# Shaping a nanobody against BolA

The target was the DNA-binding transcriptional regulator BolA from Acidithiobacillaceae.

Target sequence: MNQQVLEQLIEDALHPEFLEIKDRSKAHSSHEQSDGGGHYELRIVCHQFEGMAPLARHRLVNAATESVREKIHALAVKAYTPDEFAALNKPRTQRPTISLNTQ

Starting nanobody, numbered sequentially along the chain: QLQLVESGGGLVQAGGSLRLSCTASGSVTHEGWFRQGPGKEREFVASISVSSGRTYYADSVKGRFTISRDNAKNTLYLQMNSLKSEDTAVYYCAALASDPELYGPLHWGKGTRVTVSS

Structure prediction before any mutation:
Amino acid sequence: MNQQVLEQLIEDALHPEFLEIKDRSKAHSSHEQSDGGGHYELRIVCHQFEGMAPLARHRLVNAATESVREKIHALAVKAYTPDEFAALNKPRTQRPTISLNTQ
Amino acid sequence: QLQLVESGGGLVQAGGSLRLSCTASGSVTHEGWFRQGPGKEREFVASISVSSGRTYYADSVKGRFTISRDNAKNTLYLQMNSLKSEDTAVYYCAALASDPELYGPLHWGKGTRVTVSS
């Protein structure tokens, strides 16, 4: 429920090139249903973060989500520029296999 | 599993045009194009939000490239005009899946090669 509202607030305020919101409440509750949710992991990719230190980026995200902060128990934010994000998420190619001779 | 299949790459002379396509096997929230040129790091090219239709471009391609989407075909396009030798790269389609079961890193296509000859 809160995830869609959270997404809309961030989209409207920051216009991210990419936005992923993970609901981590289920990972903390194996078989329990958590109606309150509130553990979110946010990856946000904005070109406007260029030249900003991490703290400044987090302030923008916090401002964008302020109206729902009371409904969120934990929000982990990873804020990137598009180029930073691409550097972290390289297309998967077959990794070189290190051949270890039995010694 | 979300699959992304690119097509439309090839060899083209400088000043020419190409259109890249990427068809997704499932619902996506955001899609984009990245590229990796010879000896260069991979860089962002363009993205589109599926719900809002809002688009973004790297400065190096603004005015020359146009990203668009055909939602009925679940297909992303990159129209590349006024191509330069600097545009030579492998172009990768990338997307964030709508399905919570598929959350994680960007989903990537295999890439399609674009070569711009002078």
């Amino acid at each position: 429920m809160n995830q869609q509202v959270l997404e809309q607030l961030i989209e409207d305020a920051l216009h991210p090139e990419f936005l992923e919101i993970k609901d981590r409440s289920k990972a903390h509750s194996s078989h329990e249903q958590s109606d309150g949710g509130g553990h979110y992991e946010l990856r946000i990719v904005c070109h406007q973060f260029e030249g900003m230190a991490p703290l400044a980026r987090h302030r923008l995200v916090n401002a964008a989500t302020e109206s729902v902060r009371e409904k969120i128990h934990a929000l982990a934010v990873k804020a990137y520029t598009p180029d930073e994000f691409a550097a972290l998420n390289k297309p998967r190619t077959q990794r070189p296999t290190i051949s270890l001779n039995t010694q | 599993q979300l699959q992304l299949v690119e097509s439309g790459g090839g060899l083209v002379q400088a000043g020419g045009s190409l259109r890249l396509s990427c068809t997704a096997s499932g619902s996506v929230t955001h899609e984009g194009w990245f590229r990796q040129g010879p000896g260069k790091e991979r860089e962002f090219v363009a993205s589109i939000s599926v719900s809002s239709g809002r688009t973004y471009y790297a400065d190096s391609v603004k005015g020359r490239f146009t990203i668009s989407r055909d939602n009925a075909k679940n297909t992303l396009y990159l129209q590349m005009n006024s191509l330069k030798s600097e545009d030579t790269a492998v172009y990768y389609c990338a997307a964030l899946a709508s399905d919570p079961e598929l959350y994680g890193p960007l989903h990537w296509g295999k890439g399609t090669r674009v070569t711009v000859s002078s």

All structures and binding effects described here were computed, and none was measured.

## The nanobody's third binding loop

Round 1 tried Y103F, and the predicted association with the target improved greatly. The starting nanobody could not be placed reliably on BolA, whereas the variant settled with Phe103 against the target's Glu20, Lys22, Glu41, Leu42 and Arg43. These strand residues are mostly charged, but their side chains have carbon stretches that can support a ring. The replacement removed only a hydroxyl, which may have been awkward to bury there. This variant became the running best.

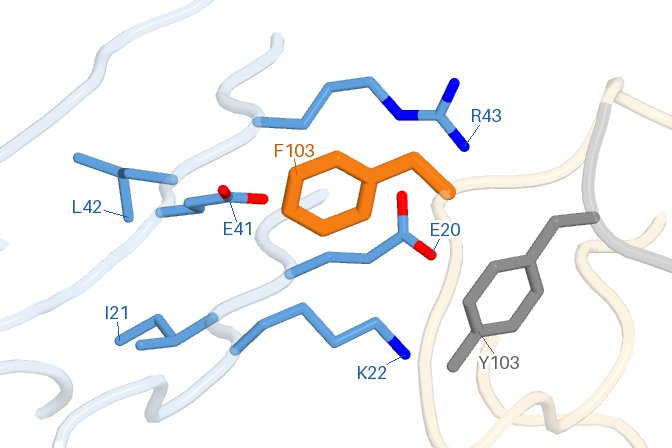
Y103F in superimposed designs, with the old side chain gray, the new one orange and target residues, including Glu20, Lys22, Glu41 and Arg43, blue. Throughout, dashed lines are the polar contacts of just the one model drawn; a bond that most other predictions lack is treated as absent in the text.

With G104Y in place in round 2, predicted binding fell sharply. Gly104 had hydrogen-bonded through its backbone to the target's Arg43, and the variant had no dependable docking position. The loop probably needed glycine's small size or backbone freedom, and Gly104 stayed.

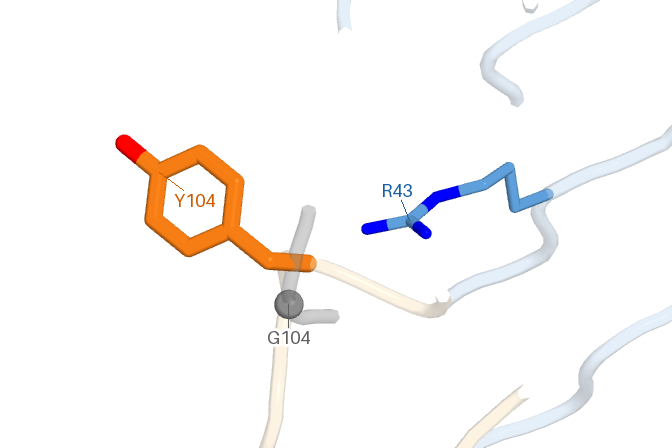
G104Y beside the target's Arg43.

In round 3, the D99E variant's affinity was estimated to be close to that of the running best. Both residues hydrogen-bonded to the target's Lys22 through their backbone, which may explain why a longer acidic side chain mattered little. The replacement was not kept.

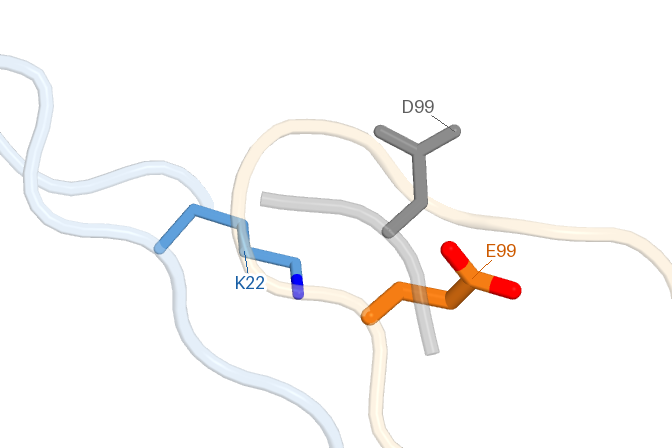
D99E beside the target's Lys22.

Following L96E and F103Y in round 4, the modelled complex showed severely impaired binding. Leu96 had rested against the target's Glu20 and Phe85, but the variant could not be positioned with confidence. Glutamate would bring negative charge toward that acidic Glu20, while Tyr103 restored the hydroxyl removed earlier. Either could have hurt, and both were dropped.

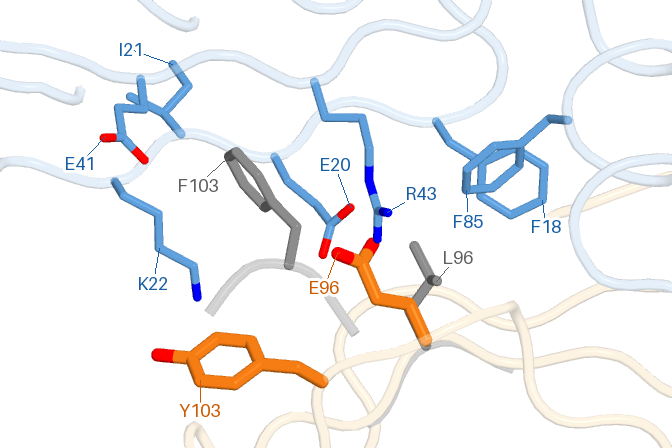
L96E and F103Y in superimposed designs, near the target's Glu20, Lys22, Arg43 and Phe85.

## Around the target's Phe18 strand

For H30Y and P105K in round 5, the direction of predicted binding was upward. His30 had touched the target's Phe18 and hydrogen-bonded to its Leu19 backbone. Tyr30 lay along the target's Glu17, Phe18 and Leu19 and reached its helix residue Glu11 with a hydrogen bond, a plausible use of a long ring with a polar tip. Binder position 105 merely traded a glancing contact with the target's Asn89 for one with its Glu20. Neither replacement was tested alone, and both entered the running best.

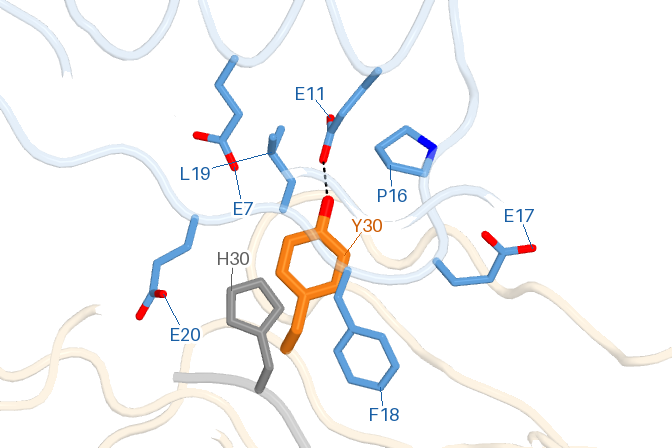
H30Y among the target's Glu11, Glu17, Phe18 and Leu19.

With Y56N and G104I in round 6, the computed association deteriorated badly. Tyr56 had covered the target's His15, Pro16 and Glu17, and the Gly104 backbone had by now bonded to the target's Glu20. No reliable arrangement emerged for the variant. Asparagine offers less surface than tyrosine, and branched isoleucine may have crowded the loop. Neither was retained.

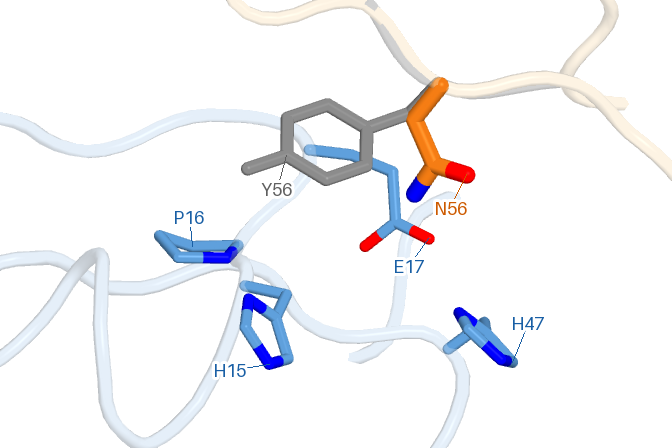
Y56N in superimposed designs, beside the target's His15, Pro16 and Glu17.

Round 7 combined G32W and L96H, and the estimated affinity was far lower than that of the running best. Gly32 had only grazed the target's Phe18, whereas Trp32 contacted both that ring and the target's Phe85. His96 gained a hydrogen bond to the target's Glu20 but lost leucine's contact with Phe85. Meanwhile, the binder's Phe34 and Phe44 came away from Phe18, suggesting that added bulk had displaced useful aromatic packing. The pair was discarded.

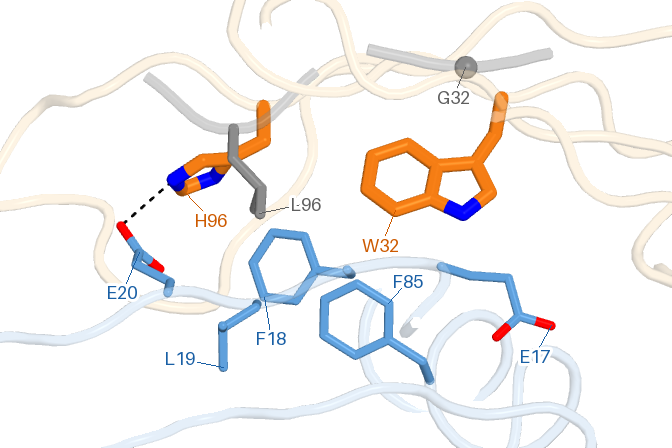
G32W and L96H near the target's Phe18, Glu20 and Phe85.

## The flanking helices and nearby contacts

Following S49R and L106N in round 8, the modelled complex showed improved binding. Ser49 had scarcely reached the target's Glu11. Arg49 formed salt bridges with the target's Glu7 and Glu11 and a hydrogen bond with its Gln8, matching a positive charge to an acidic helix. Asn106 preserved leucine's contact with the target's Phe85 and added hydrogen bonds to that residue's backbone and to the target's Arg43. Either could have supplied the gain, and both joined the running best.

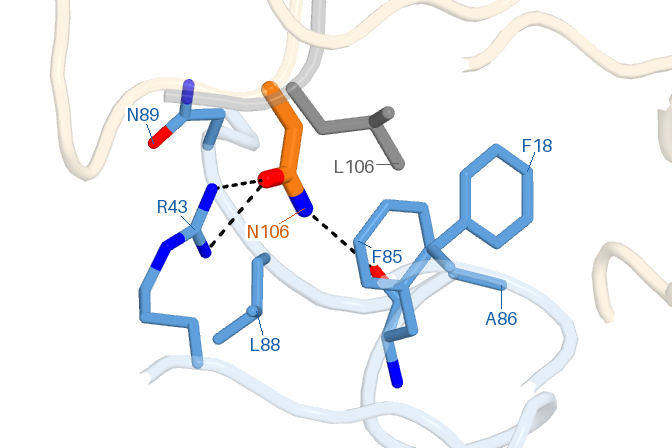
L106N among the target's Arg43, Phe85 and Ala86.

For Y56E and F103V in round 9, predicted binding headed steeply downward. The variant lacked a trustworthy placement, having lost both the ring covering the target's His15 to Glu17 and the ring lying across its strands. Valine was probably too short to replace phenylalanine, and Glu56 may have been repelled by the target's Glu17. Both rings stayed in the running best.

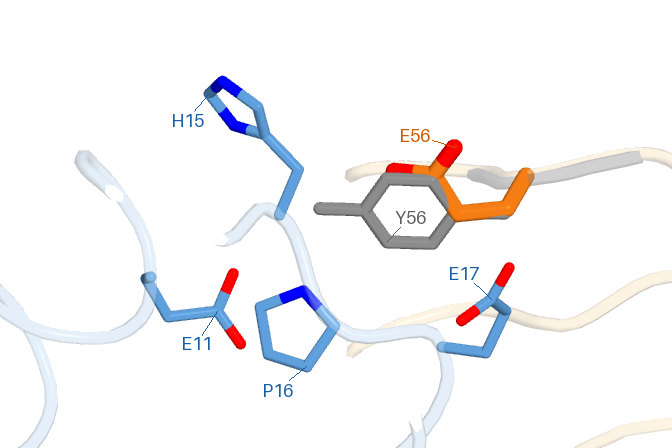
Y56E in superimposed designs, near the target's His15, Pro16 and Glu17.

With R49D and G104E in round 10, the predicted association deteriorated greatly, and the binding geometry became uncertain. Asp49 would face the target's Glu7 and Glu11 with a like charge, while Glu104 would add bulk and negative charge where glycine had bonded to the target's Glu20. Repulsion was plausible at either site, and the pair was dropped.

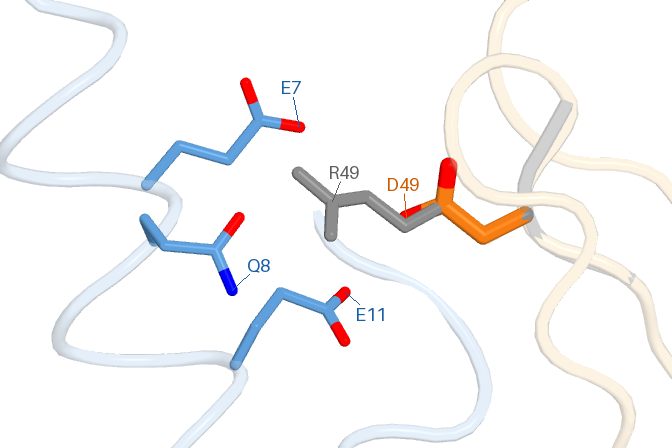
R49D in superimposed designs, facing the target's Glu7, Gln8 and Glu11.

With R49Q in place in round 11, computed binding stayed about level. Gln49 hydrogen-bonded to the target's Glu11 but gave up arginine's salt bridges. A neutral polar side chain apparently sufficed, so those bridges may have contributed less than their appearance suggested. The running best kept Arg49.

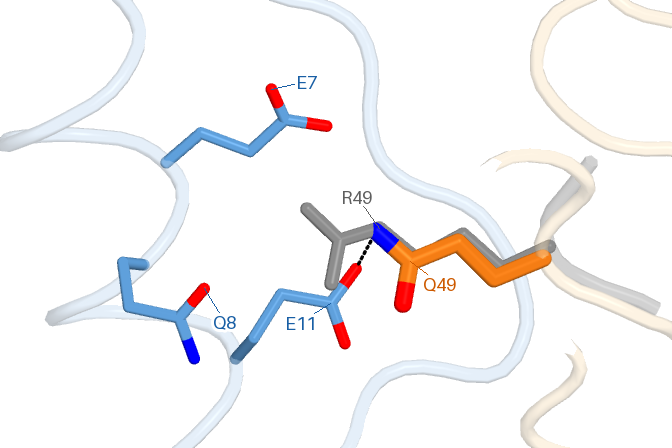
R49Q facing the target's Glu7, Gln8 and Glu11.

Round 12 paired R49S with L96P, and the estimated affinity was lower than that of the running best. Ser49 still hydrogen-bonded to the target's Glu11, while Pro96 held on to the target's Phe18 and Glu20 but lost its Phe85. Since arginine had just seemed dispensable, proline's shorter reach or rigid backbone was the likelier cause, though serine may have contributed. Neither was carried forward.

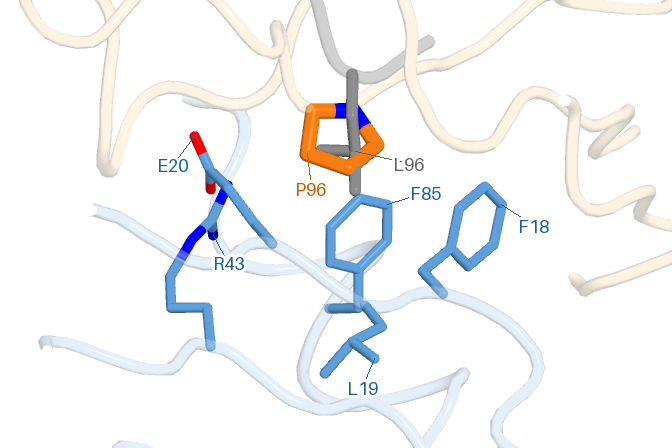
L96P near the target's Phe18, Glu20 and Phe85.

## The strand face and its borders

Following Y30A and E31W in round 13, the modelled complex showed impaired binding. Ala30 touched only the target's Phe18, giving up tyrosine's wider coverage of the strand and its hydrogen bond to the target's Glu11. Trp31, like the glutamate before it, just brushed Phe18. The larger residue seemingly offered little to offset the missing tyrosine, and both replacements were set aside.

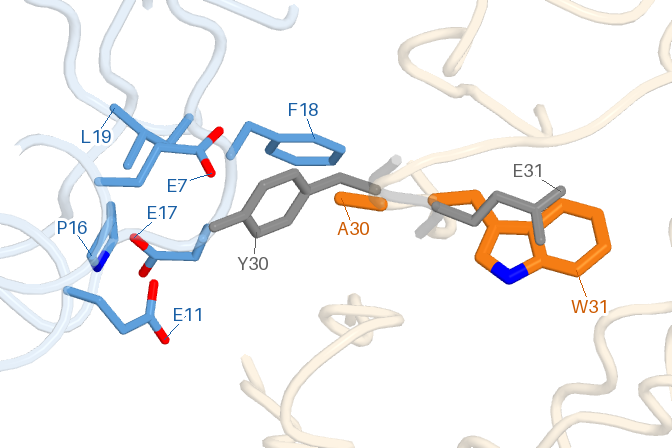
Y30A and E31W near the target's Glu11, Glu17, Phe18 and Leu19.

For S47M in round 14, predicted binding moved in no clear direction. Ser47 had contacted the target's Glu17 and Phe18 and hydrogen-bonded to the Glu17 backbone, while Met47 kept only the packing against Glu17. The binder's Tyr56 lost contact with the target's His15 and Pro16, but its Arg54 gained hydrogen bonds to their backbones, perhaps in compensation. Ser47 was retained.

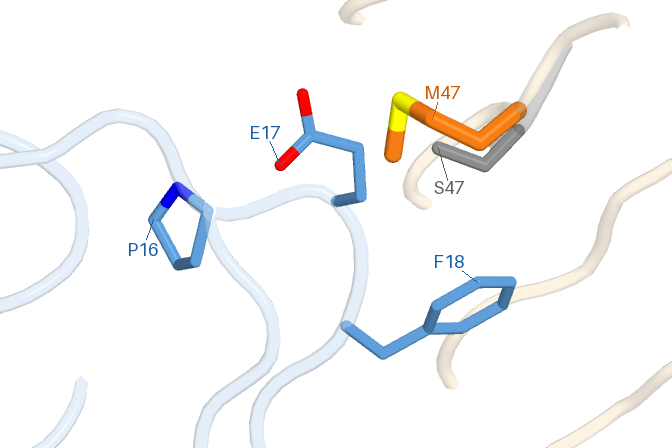
S47M beside the target's Pro16, Glu17 and Phe18.

With S47R and G104F in round 15, the computed association deteriorated sharply. Small residues that had hydrogen-bonded to the target's Glu17 and Glu20 became large ones, and no convincing complex emerged. Position 47 had tolerated methionine, whereas every variant lacking Gly104 had fared poorly, so Phe104 was the stronger suspect. Neither replacement was kept.

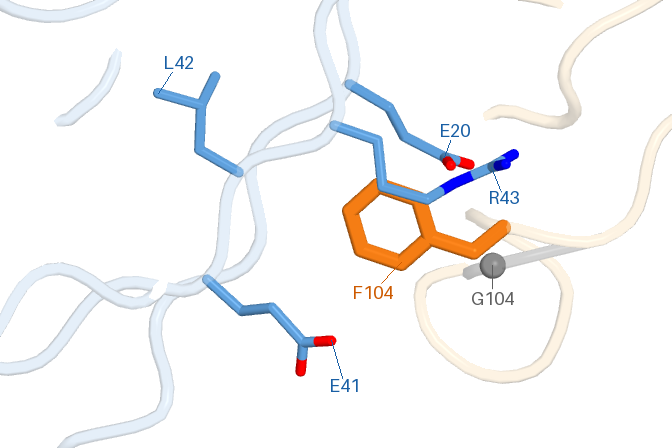
G104F in superimposed designs, near the target's Glu20, Glu41 and Arg43.

Round 16 brought Y30W and G32H, and affinity was estimated to be far below that of the running best. Trp30 covered the same strand residues as tyrosine but hydrogen-bonded to the target's Leu19 backbone instead of its Glu11. His32 pressed against the target's Phe18, while the binder's Ser47, Leu96 and Phe103 lost contact with the target's Phe18, Phe85 and Arg43, respectively. As in round 7, filling position 32 may have disturbed the surrounding fit, although it was never changed alone. The pair was rejected.

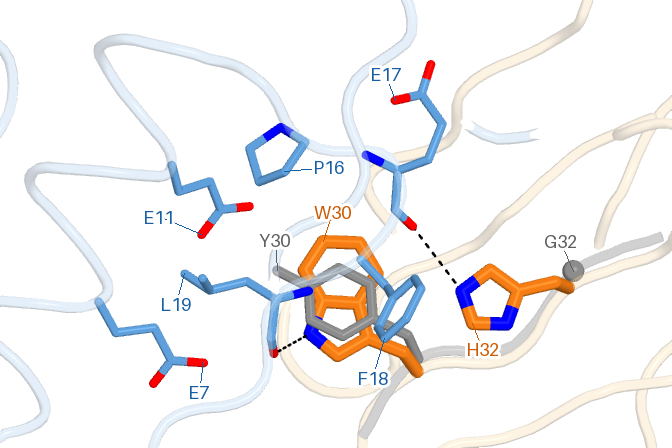
Y30W and G32H near the target's Glu11, Glu17, Phe18 and Leu19.

With R49W and F103Q in place in round 17, predicted binding fell steeply. The nanobody docked differently, with Trp49 against the target's Arg59 instead of the acidic helix. Gln103 made no consistent contact where phenylalanine had spanned the strands. Losing that ring, adding bulk at position 49, or both may have unseated the binder, and neither replacement was adopted.

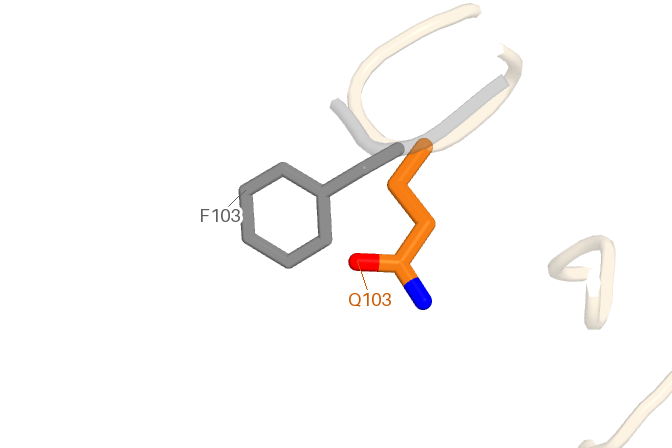
F103Q in superimposed designs, with no target residues drawn.

## The whole interface

The best design overall came from round 8 and carried H30Y, S49R, Y103F, P105K and L106N. Its predicted binding was far better than that of the starting nanobody, and its interface was modelled with confidence.

Final sequence: QLQLVESGGGLVQAGGSLRLSCTASGSVTYEGWFRQGPGKEREFVASIRVSSGRTYYADSVKGRFTISRDNAKNTLYLQMNSLKSEDTAVYYCAALASDPELFGKNHWGKGTRVTVSS

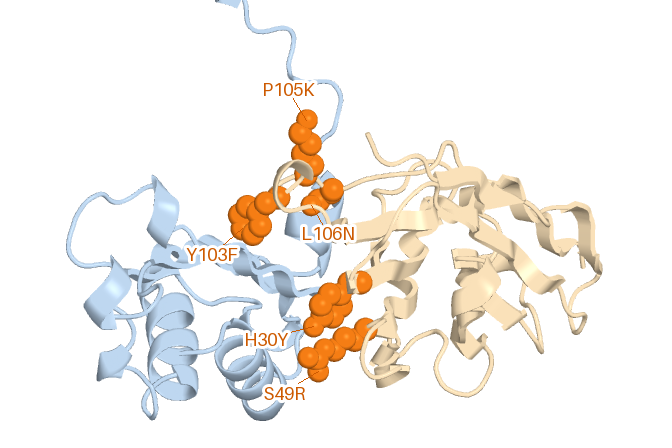
The final complex, with BolA pale blue, the nanobody pale orange and the side chains that differ from the start as orange spheres.

The predictions favored a binder that surrounded BolA's Phe18 and Phe85 with hydrophobic side chains, here Tyr30, Phe34, Phe44 and Leu96, with Tyr56 covering the target's His15 to Glu17. The clearest preferences, each isolated by a single replacement, were phenylalanine over tyrosine at binder position 103 and glycine at 104. Around this core, the favored side chains were polar: arginine or glutamine at 49, facing the acidic helix, and, less certainly, asparagine at 106 beside the target's Arg43.

The predictions argued against enlarging the binder's Gly104 or replacing its Phe103. On the weaker evidence of paired replacements, they also disfavored bulk at binder position 32, losing the tyrosines at 30 and 56 or the leucine at 96, and pointing acidic side chains toward BolA's glutamates.